Designing a minibinder against CheW

The target is the chemotaxis protein CheW from Eubacterium, possibly just one domain of it: MEFKPVVFRIGKEEYGVDINVVRGIEKVMQVVPVPNANRIIKGIINLRGSIIPICSLRRKFGKEDIPYNEDTKFIIVKTETLSIGLEVDSVGDIQNVEENNIFPVPGILVSEDTEYYKNILNVNGRLIVMLDVDKLLKEEEMKALQKTVESL

The starting binder has 91 residues: NILKKLDKSYKKMLKYYKKFEKAKKKWKKEHEGIKDYSDDEKKIIKAFEYFKITHGVIKILYRNPGAFNLKTLNKIVKKFIKELKKFLKSN

Predicted complex (target, then binder):
């Protein structure tokens, strides 16, 4: 089975999401803060009339924010609940990944803290952690975020 | 304190992983040119993949200490060291 990730960087690490959940890749724009309990949600953007919450993956991974620069992107993904933008340091190449380069999360690494890890890709010695966009936030947090977006 | 314990375990893991990498390179040279691996050889190749993937993900988690429970990560690192030692004794 052949598989296409959208690969991106957070710090020195490479991560990916399935291209099939990606709605687009946008240059950064002004993020307007909104009341929200989860600090990884920086706020919202108005993307061509649609209100899209922006999720900081740096904050998710416990890293400090960095200033936006020319490489910074918002990856717009569709979750089961709503579309969200993933704030990433840079976007890398998109390439087909063959099934023999797709690995499960090793059993000793399976935990609550890696629940959102989908697979591990090995692309010519580069390890890429595939993320499950539906598990980046808890279900109740996603629903609360959806209500906030709907009220705007 | 847990960061000190994790750092110590991580450095120990790197030591055993380096030994594993040397053993892997030696094994690959001894099996250079083989097209059809035996079942036992296939198991060893899968073990190479497991150790590479596990080492790589531990490194990611270690470099991003806010992404994972540090006490749990330390336990995982110690368990991985045991797996590396067992492999090196057997191979």
């Amino acid at each position: 089975m052949e598989f296409k990730p959208v690969v991106f960087r957070i710090g020195k690490e490479e991560y990916g999401v399935d291209i099939n959940v990606v709605r687009g890749i946008e240059k950064v724009m002004q993020v307007v803060p909104v009341p929200n309990a989860n600090r990884i949600i920086k706020g919202i953007i108005n993307l061509r009339g649609s209100i899209i919450p922006i999720c900081s993956l740096r904050r998710k991974f416990g890293k400090e924010d960095i200033p936006y620069n020319e490489d910074t992107k918002f990856i717009i993904v569709k979750t089961e609940t709503l579309s969200i933008g993933l704030e990433v340091d840079s976007v890398g190449d998109i390439q087909n990944v063959e099934e023999n380069n797709i690995f499960p999360v090793p059993g000793i690494l399976v935990s609550e803290d890696t629940e959102y890890y989908k697979n591990i890709l090995n692309v010519n010695g580069r390890l890429i952690v595939m993320l499950d966009v539906d598990k980046l936030l808890k279900e109740e947090e996603m629903k609360a975020l959806q209500k906030t977006v709907e009220s705007l | 304190n847990i960061l000190k314990k994790l750092d110590k375990s991580y450095k120990k893991m790197l030591k055993y992983y380096k030994k594993f990498e040397k053993a892997k390179k030696k094994w690959k040279k001894e099996h250079e040119g083989i097209k059809d691996y035996s079942d036992d050889e296939k198991k060893i190749i899968k073990a190479f993949e497991y150790f590479k993937i596990t080492h790589g993900v531990i490194k990611i988690l270690y470099r991003n200490p806010g992404a994972f429970n540090l006490k749990t990560l330390n336990k995982i690192v110690k368990k991985f060291i045991k797996e590396l030692k067992k492999f090196l004794k057997s191979n």

The site centres on a hydrophobic patch formed by target Phe103, Pro106, Ile108, Leu109 and Ile120. The binder's second helix lies across it, and its third helix helps cover target Ile108 and Leu109. The loop between these helices meets target Phe61, Lys63, Asp113 and Thr114.

All structures and binding outcomes here are computed predictions, not measurements. Each variant is made from, and compared with, the incumbent, meaning the best design so far. Residues belong to the binder unless identified as the target's.

1. Q: Does the Ile53Lys/Ile58Thr/Phe68Asn variant hold the target more tightly? A: Seemingly not; its predicted grip loosens greatly, and the starting design stays. The binder cannot be placed reliably, so its new contacts are unknown. Ile53, in helix 2, originally nestles against target Phe103, Pro106 and Ile120. Burying a charged lysine there is a plausible cause, although the mutations are not tested separately.

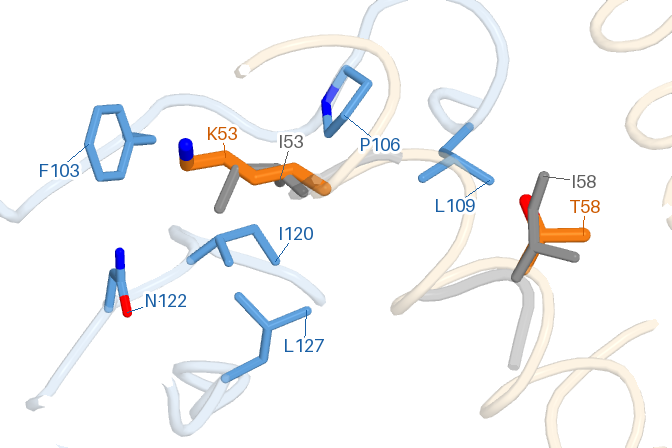
Ile53Lys and Ile58Thr near target Phe103, Pro106, Leu109 and Ile120, with old side chains gray, new ones orange and target residues blue. These views use one predicted model apiece and draw its polar contacts as dashes; the text goes by what most predictions agree on, which may be fewer bonds.

2. Q: What is the expected binding outcome of Thr54Met/Arg63Asn? A: Probably diminished binding. In helix 2, Met54 keeps threonine's contacts with target Pro106 and Ile108 and adds target Leu109, while Asn63 gives up a salt bridge to target Glu13. Tyr50 and Phe80 lose their hold on the hydrophobic patch, suggesting that the longer methionine crowds its neighbours.

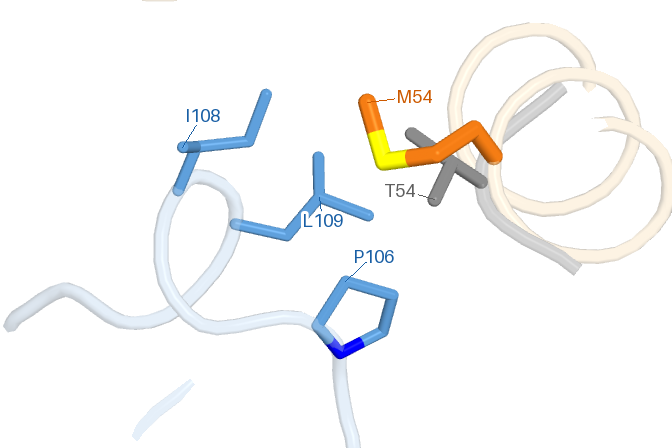
Thr54Met beside target Pro106, Ile108 and Leu109.

3. Q: Judge Asn64Gln/Phe68Asn: does binding drop? A: No, predicted binding climbs, and this variant becomes the incumbent. In the loop, Gln64 trades asparagine's hydrogen bond to target Lys63 for one to target Tyr15, and rests against target Phe61. Its extra methylene may supply the necessary reach. Asn68 loses target Thr114 but stays beside target Asp113, where a polar amide may suit better than an aromatic ring.

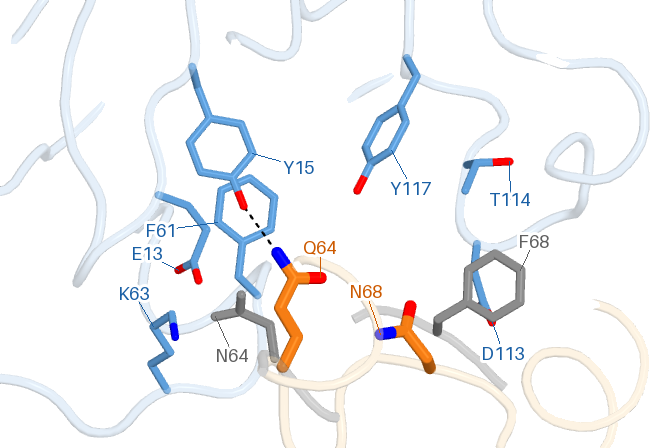
Asn64Gln and Phe68Asn with target Tyr15, Phe61, Lys63, Asp113 and Thr114.

4. Q: Is Ile60Val/Ile76Leu a better binder than the incumbent? A: No, it is predicted to be poorer. Val60, in helix 2, retains target Glu13 and adds target Tyr15 and Val129. Leu76, in helix 3, keeps target Leu109 but loses target Ile108. Leucine's different branching may fit the patch less well, though either mutation could be responsible.

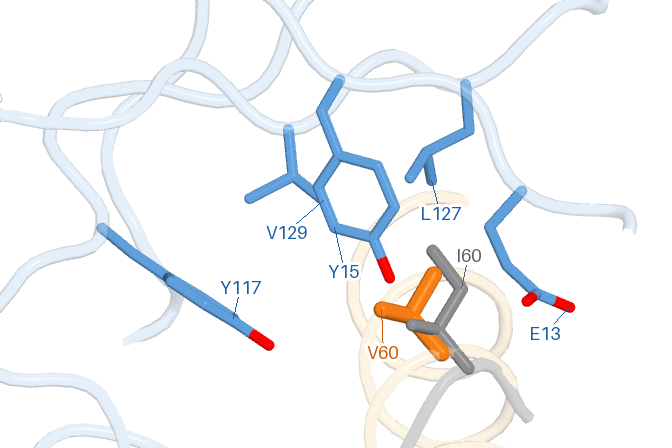
Ile60Val near target Glu13, Tyr15 and Val129.

5. Q: Which bin fits Asp7Asn/Val57Ile: stronger binder, weaker binder or no change? A: Essentially no predicted change, so the incumbent stays. Position 7, in helix 1, makes no lasting contact with the target. In helix 2, Ile57 meets target Leu109, Tyr117 and Ile120 just as valine does, while Leu61 slips off target Tyr117. The extra methyl group brings no evident benefit.

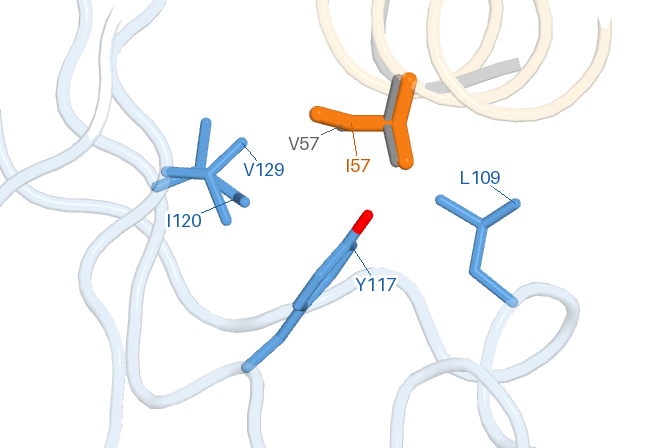
Val57Ile among target Leu109, Tyr117 and Ile120.

6. Q: Does Lys52Tyr/Val57Ile/Gly66Lys favour or disfavour binding? A: It favours predicted binding, and all three mutations enter the new incumbent. In helix 2, Lys52 only grazes target Asn122, Gly125 and Leu127; tyrosine lies against them and hydrogen-bonds to the backbone of target Gly125. Lys66 gives the loop a new contact with target Gly62, while Ile57 and Leu61 lose target Tyr117. Since Val57Ile does little in variant 5, the broad tyrosine ring is a likely contributor, perhaps helped by Lys66.

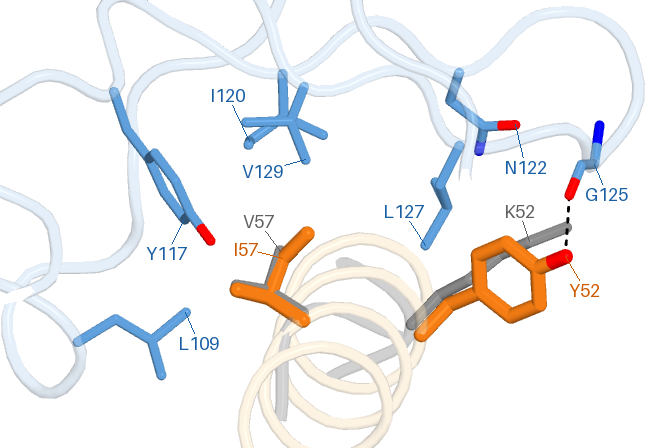
Val57Ile and Lys52Tyr with target Leu109, Ile120, Asn122, Gly125 and Leu127.

7. Q: Does Lys66Thr/Glu83Tyr grip the target more firmly? A: Seemingly not; its modelled grip loosens. Thr66 lets go of target Gly62, while Tyr83, in helix 3, meets target Ile108 as glutamate does. Ala67 also leaves target Phe61, and target Asp113 loses its contact with Asn68 and its hydrogen bond to the Asn69 backbone, though it now packs against Asn69. Threonine's branched side chain may unsettle the loop.

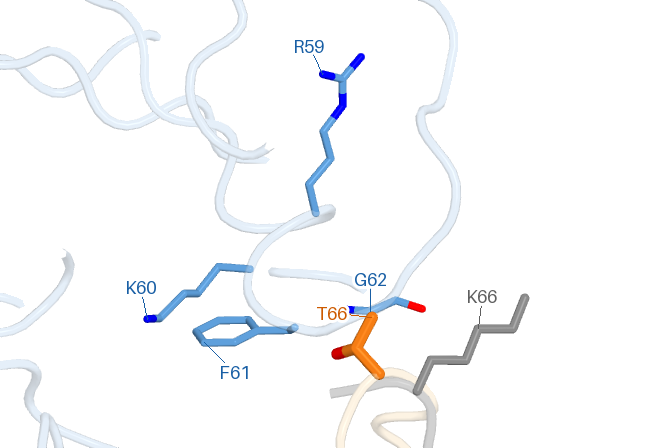
Lys66Thr near target Lys60, Phe61 and Gly62.

8. Q: What outcome is expected for Tyr52Leu/Thr54Ile/Gly56Trp? A: Probably weaker binding. Leu52 forfeits tyrosine's hydrogen bond and most of its packing. Further along helix 2, Ile54 adds target Pro106, and Trp56 reaches target Ile120, Leu127, Ile128 and Val129, where glycine offers almost nothing. However, Ile58, Lys66 and Ile76 shed contacts. The added bulk apparently fails to repay these losses and may cause some of them.

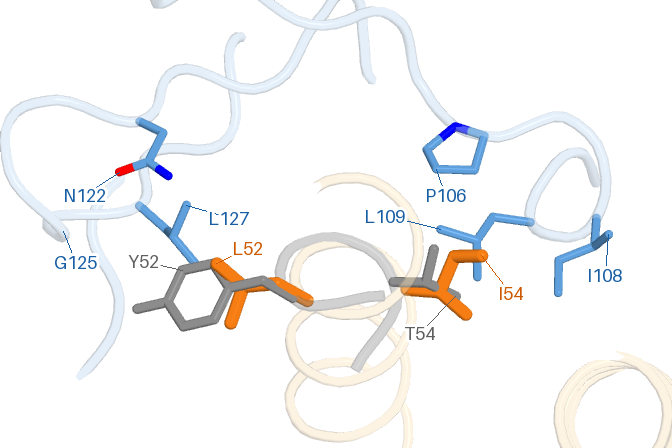
Thr54Ile and Tyr52Leu with target Pro106, Ile108, Leu109, Asn122 and Leu127.

9. Q: Judge Lys66Arg/Ile76Val/Phe80Met: does binding fall? A: No, predicted binding holds steady, and the incumbent stays. Arg66 adds a hydrogen bond to the backbone of target Gly62 and a salt bridge to target Glu64. In helix 3, Val76 preserves isoleucine's contacts, but Met80 only brushes target Ile108. Polar gains in the loop may offset poorer hydrophobic packing.

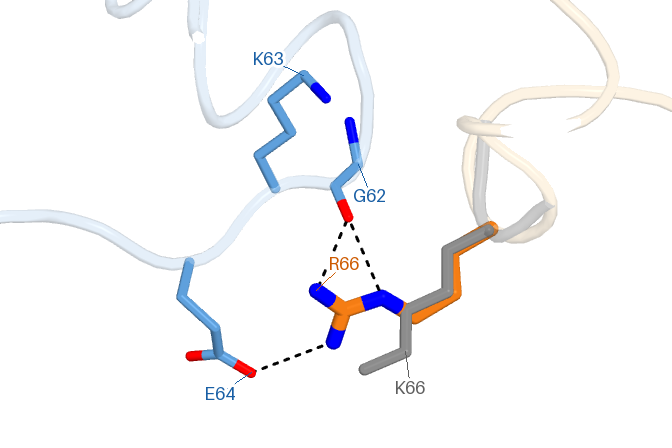
Lys66Arg beside target Gly62, Lys63 and Glu64.

10. Q: Does Ile57Val/Gln64Glu/Phe80Thr bind better than the incumbent? A: No, it is a poorer binder by prediction. Val57 regains target Tyr117, and Glu64 keeps glutamine's contacts with target Tyr15 and Phe61. The small, polar Thr80 scarcely reaches target Ile108. Uncovering that hydrophobic residue could be costly, as could placing a negative charge against the target's aromatic rings.

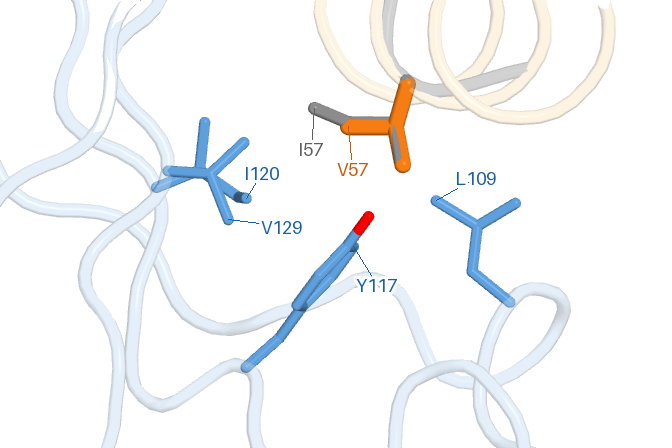
Ile57Val among target Leu109, Tyr117 and Ile120.

11. Q: Is Gln64Asn/Lys66Pro stronger, weaker or unchanged as a binder? A: Weaker, as modelled. Asn64 returns to target Lys63, abandoning target Tyr15 and Phe61, and Pro66 makes no lasting target contact. This supports the idea that glutamine's reach matters, although proline's restricted backbone could also distort the loop.

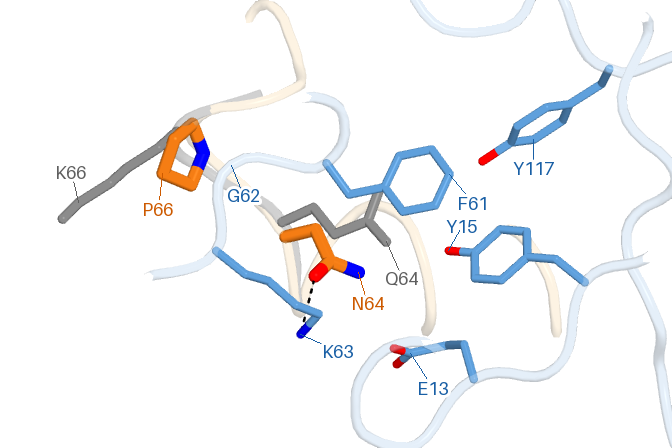
Gln64Asn and Lys66Pro with target Tyr15, Phe61, Gly62 and Lys63.

12. Q: Does Tyr52Gln/Gln64Ala help or hinder binding? A: It is predicted to hinder it. Gln52 retains only a faint touch on target Leu127. Ala64 cannot hydrogen-bond to target Tyr15 through its side chain and hardly reaches target Phe61. Both positions lose packing and hydrogen bonding, so either or both may explain the decline.

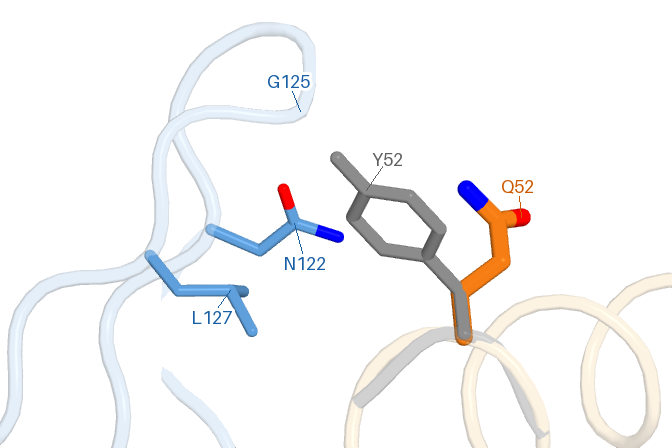
Tyr52Gln beside target Asn122, Gly125 and Leu127.

13. Q: Does Ile58Leu/Arg63Ser hold on more tightly? A: Seemingly not; its predicted grip stays similar, and it is not adopted. Leu58, in helix 2, takes over isoleucine's contact with target Leu109. Ser63 removes the salt bridge to target Glu13, but also a positive charge close to target Lys12. Arginine's attraction and repulsion may roughly cancel.

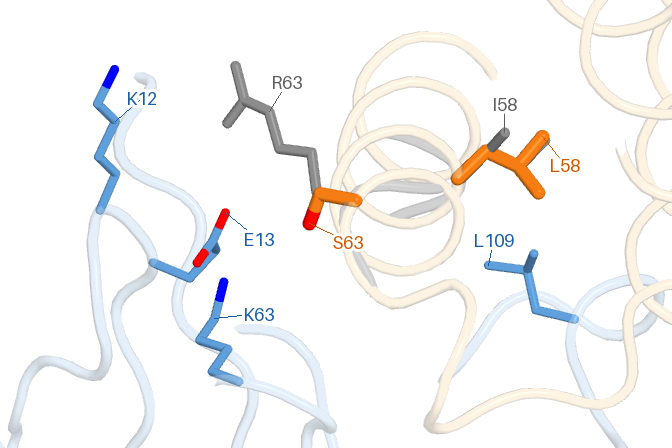
Arg63Ser and Ile58Leu with target Lys12, Glu13, Lys63 and Leu109.

14. Q: What should we expect from Tyr50Phe/Lys66Gln? A: Probably unchanged binding, so the incumbent remains. Phe50, in helix 2, keeps target Pro106 and gains target Ile108, which Ile76 and Glu83 release. Gln66 merely skims target Gly62. Neither the hydroxyl at position 50 nor the charge at 66 appears essential.

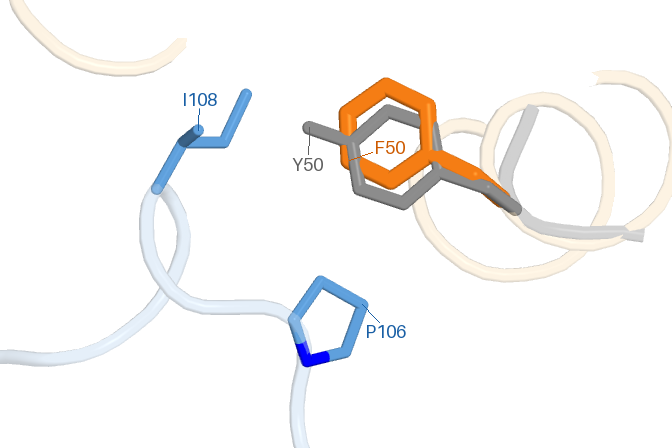
Tyr50Phe beside target Pro106 and Ile108.

15. Q: Judge Lys28Tyr/Tyr52Phe: does binding drop? A: No, computed binding holds steady, with no change of incumbent. Position 28, in helix 1, has no lasting target contact either way. Phe52 loses the hydrogen bond but still covers target Asn122, Gly125 and Leu127. This suggests that the ring matters more than its hydroxyl.

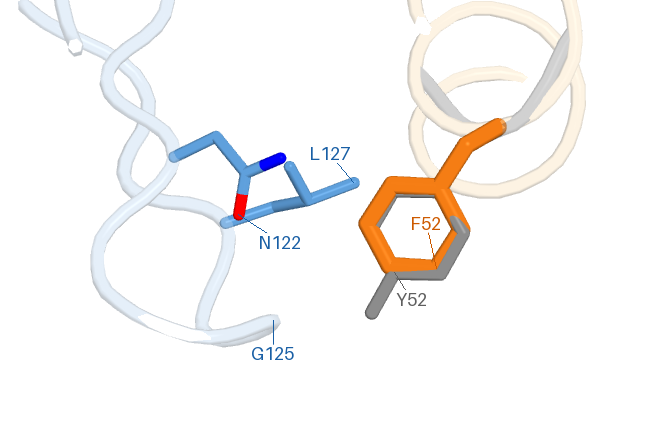
Tyr52Phe beside target Asn122, Gly125 and Leu127.

16. Q: Is Tyr50Met/Tyr52Leu/Gln64Met a better binder than the incumbent? A: No, it is expected to be poorer. Met50 largely withdraws from target Pro106, and Leu52 holds only target Leu127. Met64 still meets target Phe61 but lacks the hydrogen bond to target Tyr15. Hydrophobic character alone seems insufficient to replace this combination of flat rings and an amide.

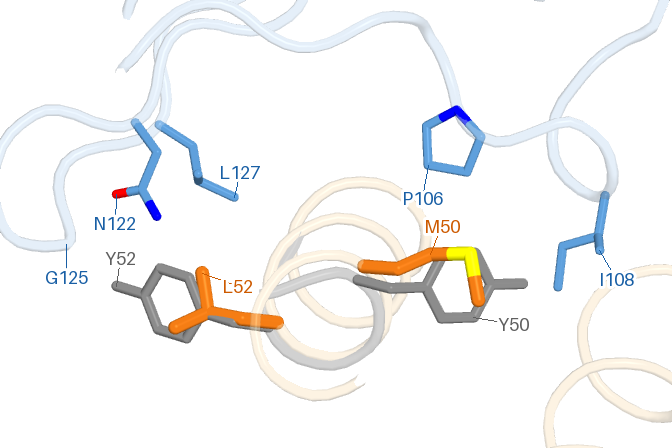
Tyr52Leu and Tyr50Met with target Pro106, Asn122, Gly125 and Leu127.

17. Q: Where does Glu49Arg/Leu61Phe/Arg63Tyr belong: stronger binder, weaker binder or no change? A: It is predicted to be a far weaker binder. All three mutations lie in helix 2. Arg49 stays against target Phe103 but loses glutamate's hydrogen bond to target Asn122, a residue Tyr52 also releases. Phe61 extends beyond target Thr114 to target Leu109 and Tyr117, and Tyr63 loses the salt bridge to target Glu13. Variant 13 tolerates losing that bridge, so disruption around target Asn122 or crowding by the new rings seems a likelier cause.

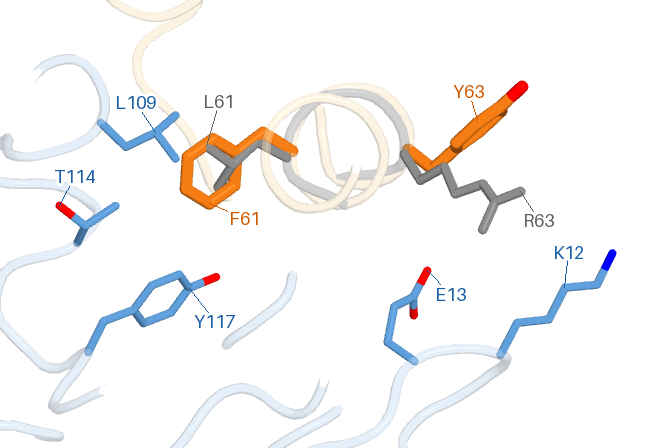
Leu61Phe and Arg63Tyr with target Lys12, Glu13, Leu109, Thr114 and Tyr117.

18. Q: Does Ile58Phe/Lys66Leu/Phe80Leu favour or disfavour binding? A: It is predicted to do neither, and the incumbent stands. Phe58 maintains contact with target Leu109, as Leu80 does with target Ile108, while Leu66 only grazes target Gly62. Thr54, Ile57 and Leu61 gain contacts without evident benefit. Positions 58 and 80 seem to accept hydrophobic side chains of differing shapes.

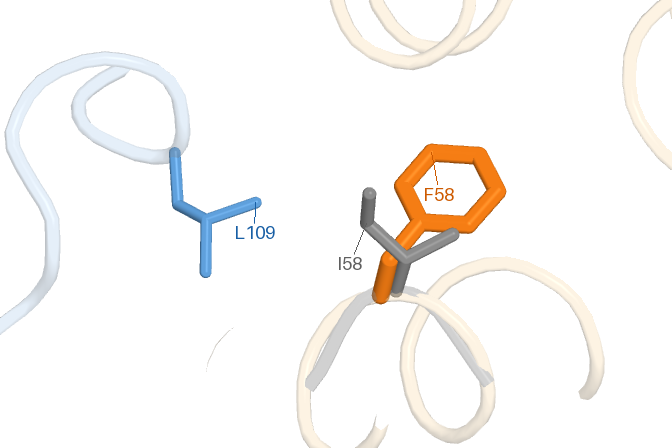
Ile58Phe beside target Leu109.

The best design overall is variant 6, predicted to bind far better than the start. It carries Lys52Tyr/Val57Ile/Asn64Gln/Gly66Lys/Phe68Asn.

Its sequence is: NILKKLDKSYKKMLKYYKKFEKAKKKWKKEHEGIKDYSDDEKKIIKAFEYFYITHGIIKILYRQPKANNLKTLNKIVKKFIKELKKFLKSN

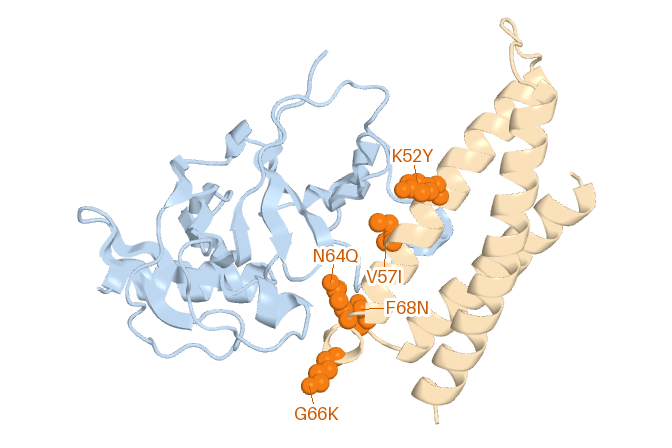
The whole final complex, with the target pale blue, the binder pale orange and side chains that differ from the start as orange spheres.

What does CheW want from a binder? The predictions favour a hydrophobic centre, with Ile53 against target Phe103, Pro106 and Ile120, valine or isoleucine at 57, and nonpolar side chains at 58, 76 and 80 covering target Ile108 and Leu109. They also favour tyrosine or phenylalanine at 50, against target Pro106, and at 52, across target Asn122, Gly125 and Leu127.

Around that centre, the favoured designs have Gln64 reaching target Tyr15 and Phe61, Glu49 hydrogen-bonding to target Asn122, and Asn68 and Asn69 beside target Asp113. The salt bridge from Arg63 appears dispensable, and position 66 accepts lysine, arginine, glutamine or leucine.

Because the mutations come in groups, the warnings are inferences. The predictions argue against a charge at 53, losing the ring at 52, replacing Gln64, threonine or proline at 66, and a small polar residue at 80. They also discourage extra bulk at 54 and 56, and arginine at 49 combined with rings at 61 and 63. A larger side chain that gains contacts while its neighbours lose theirs tends to be a poor trade here.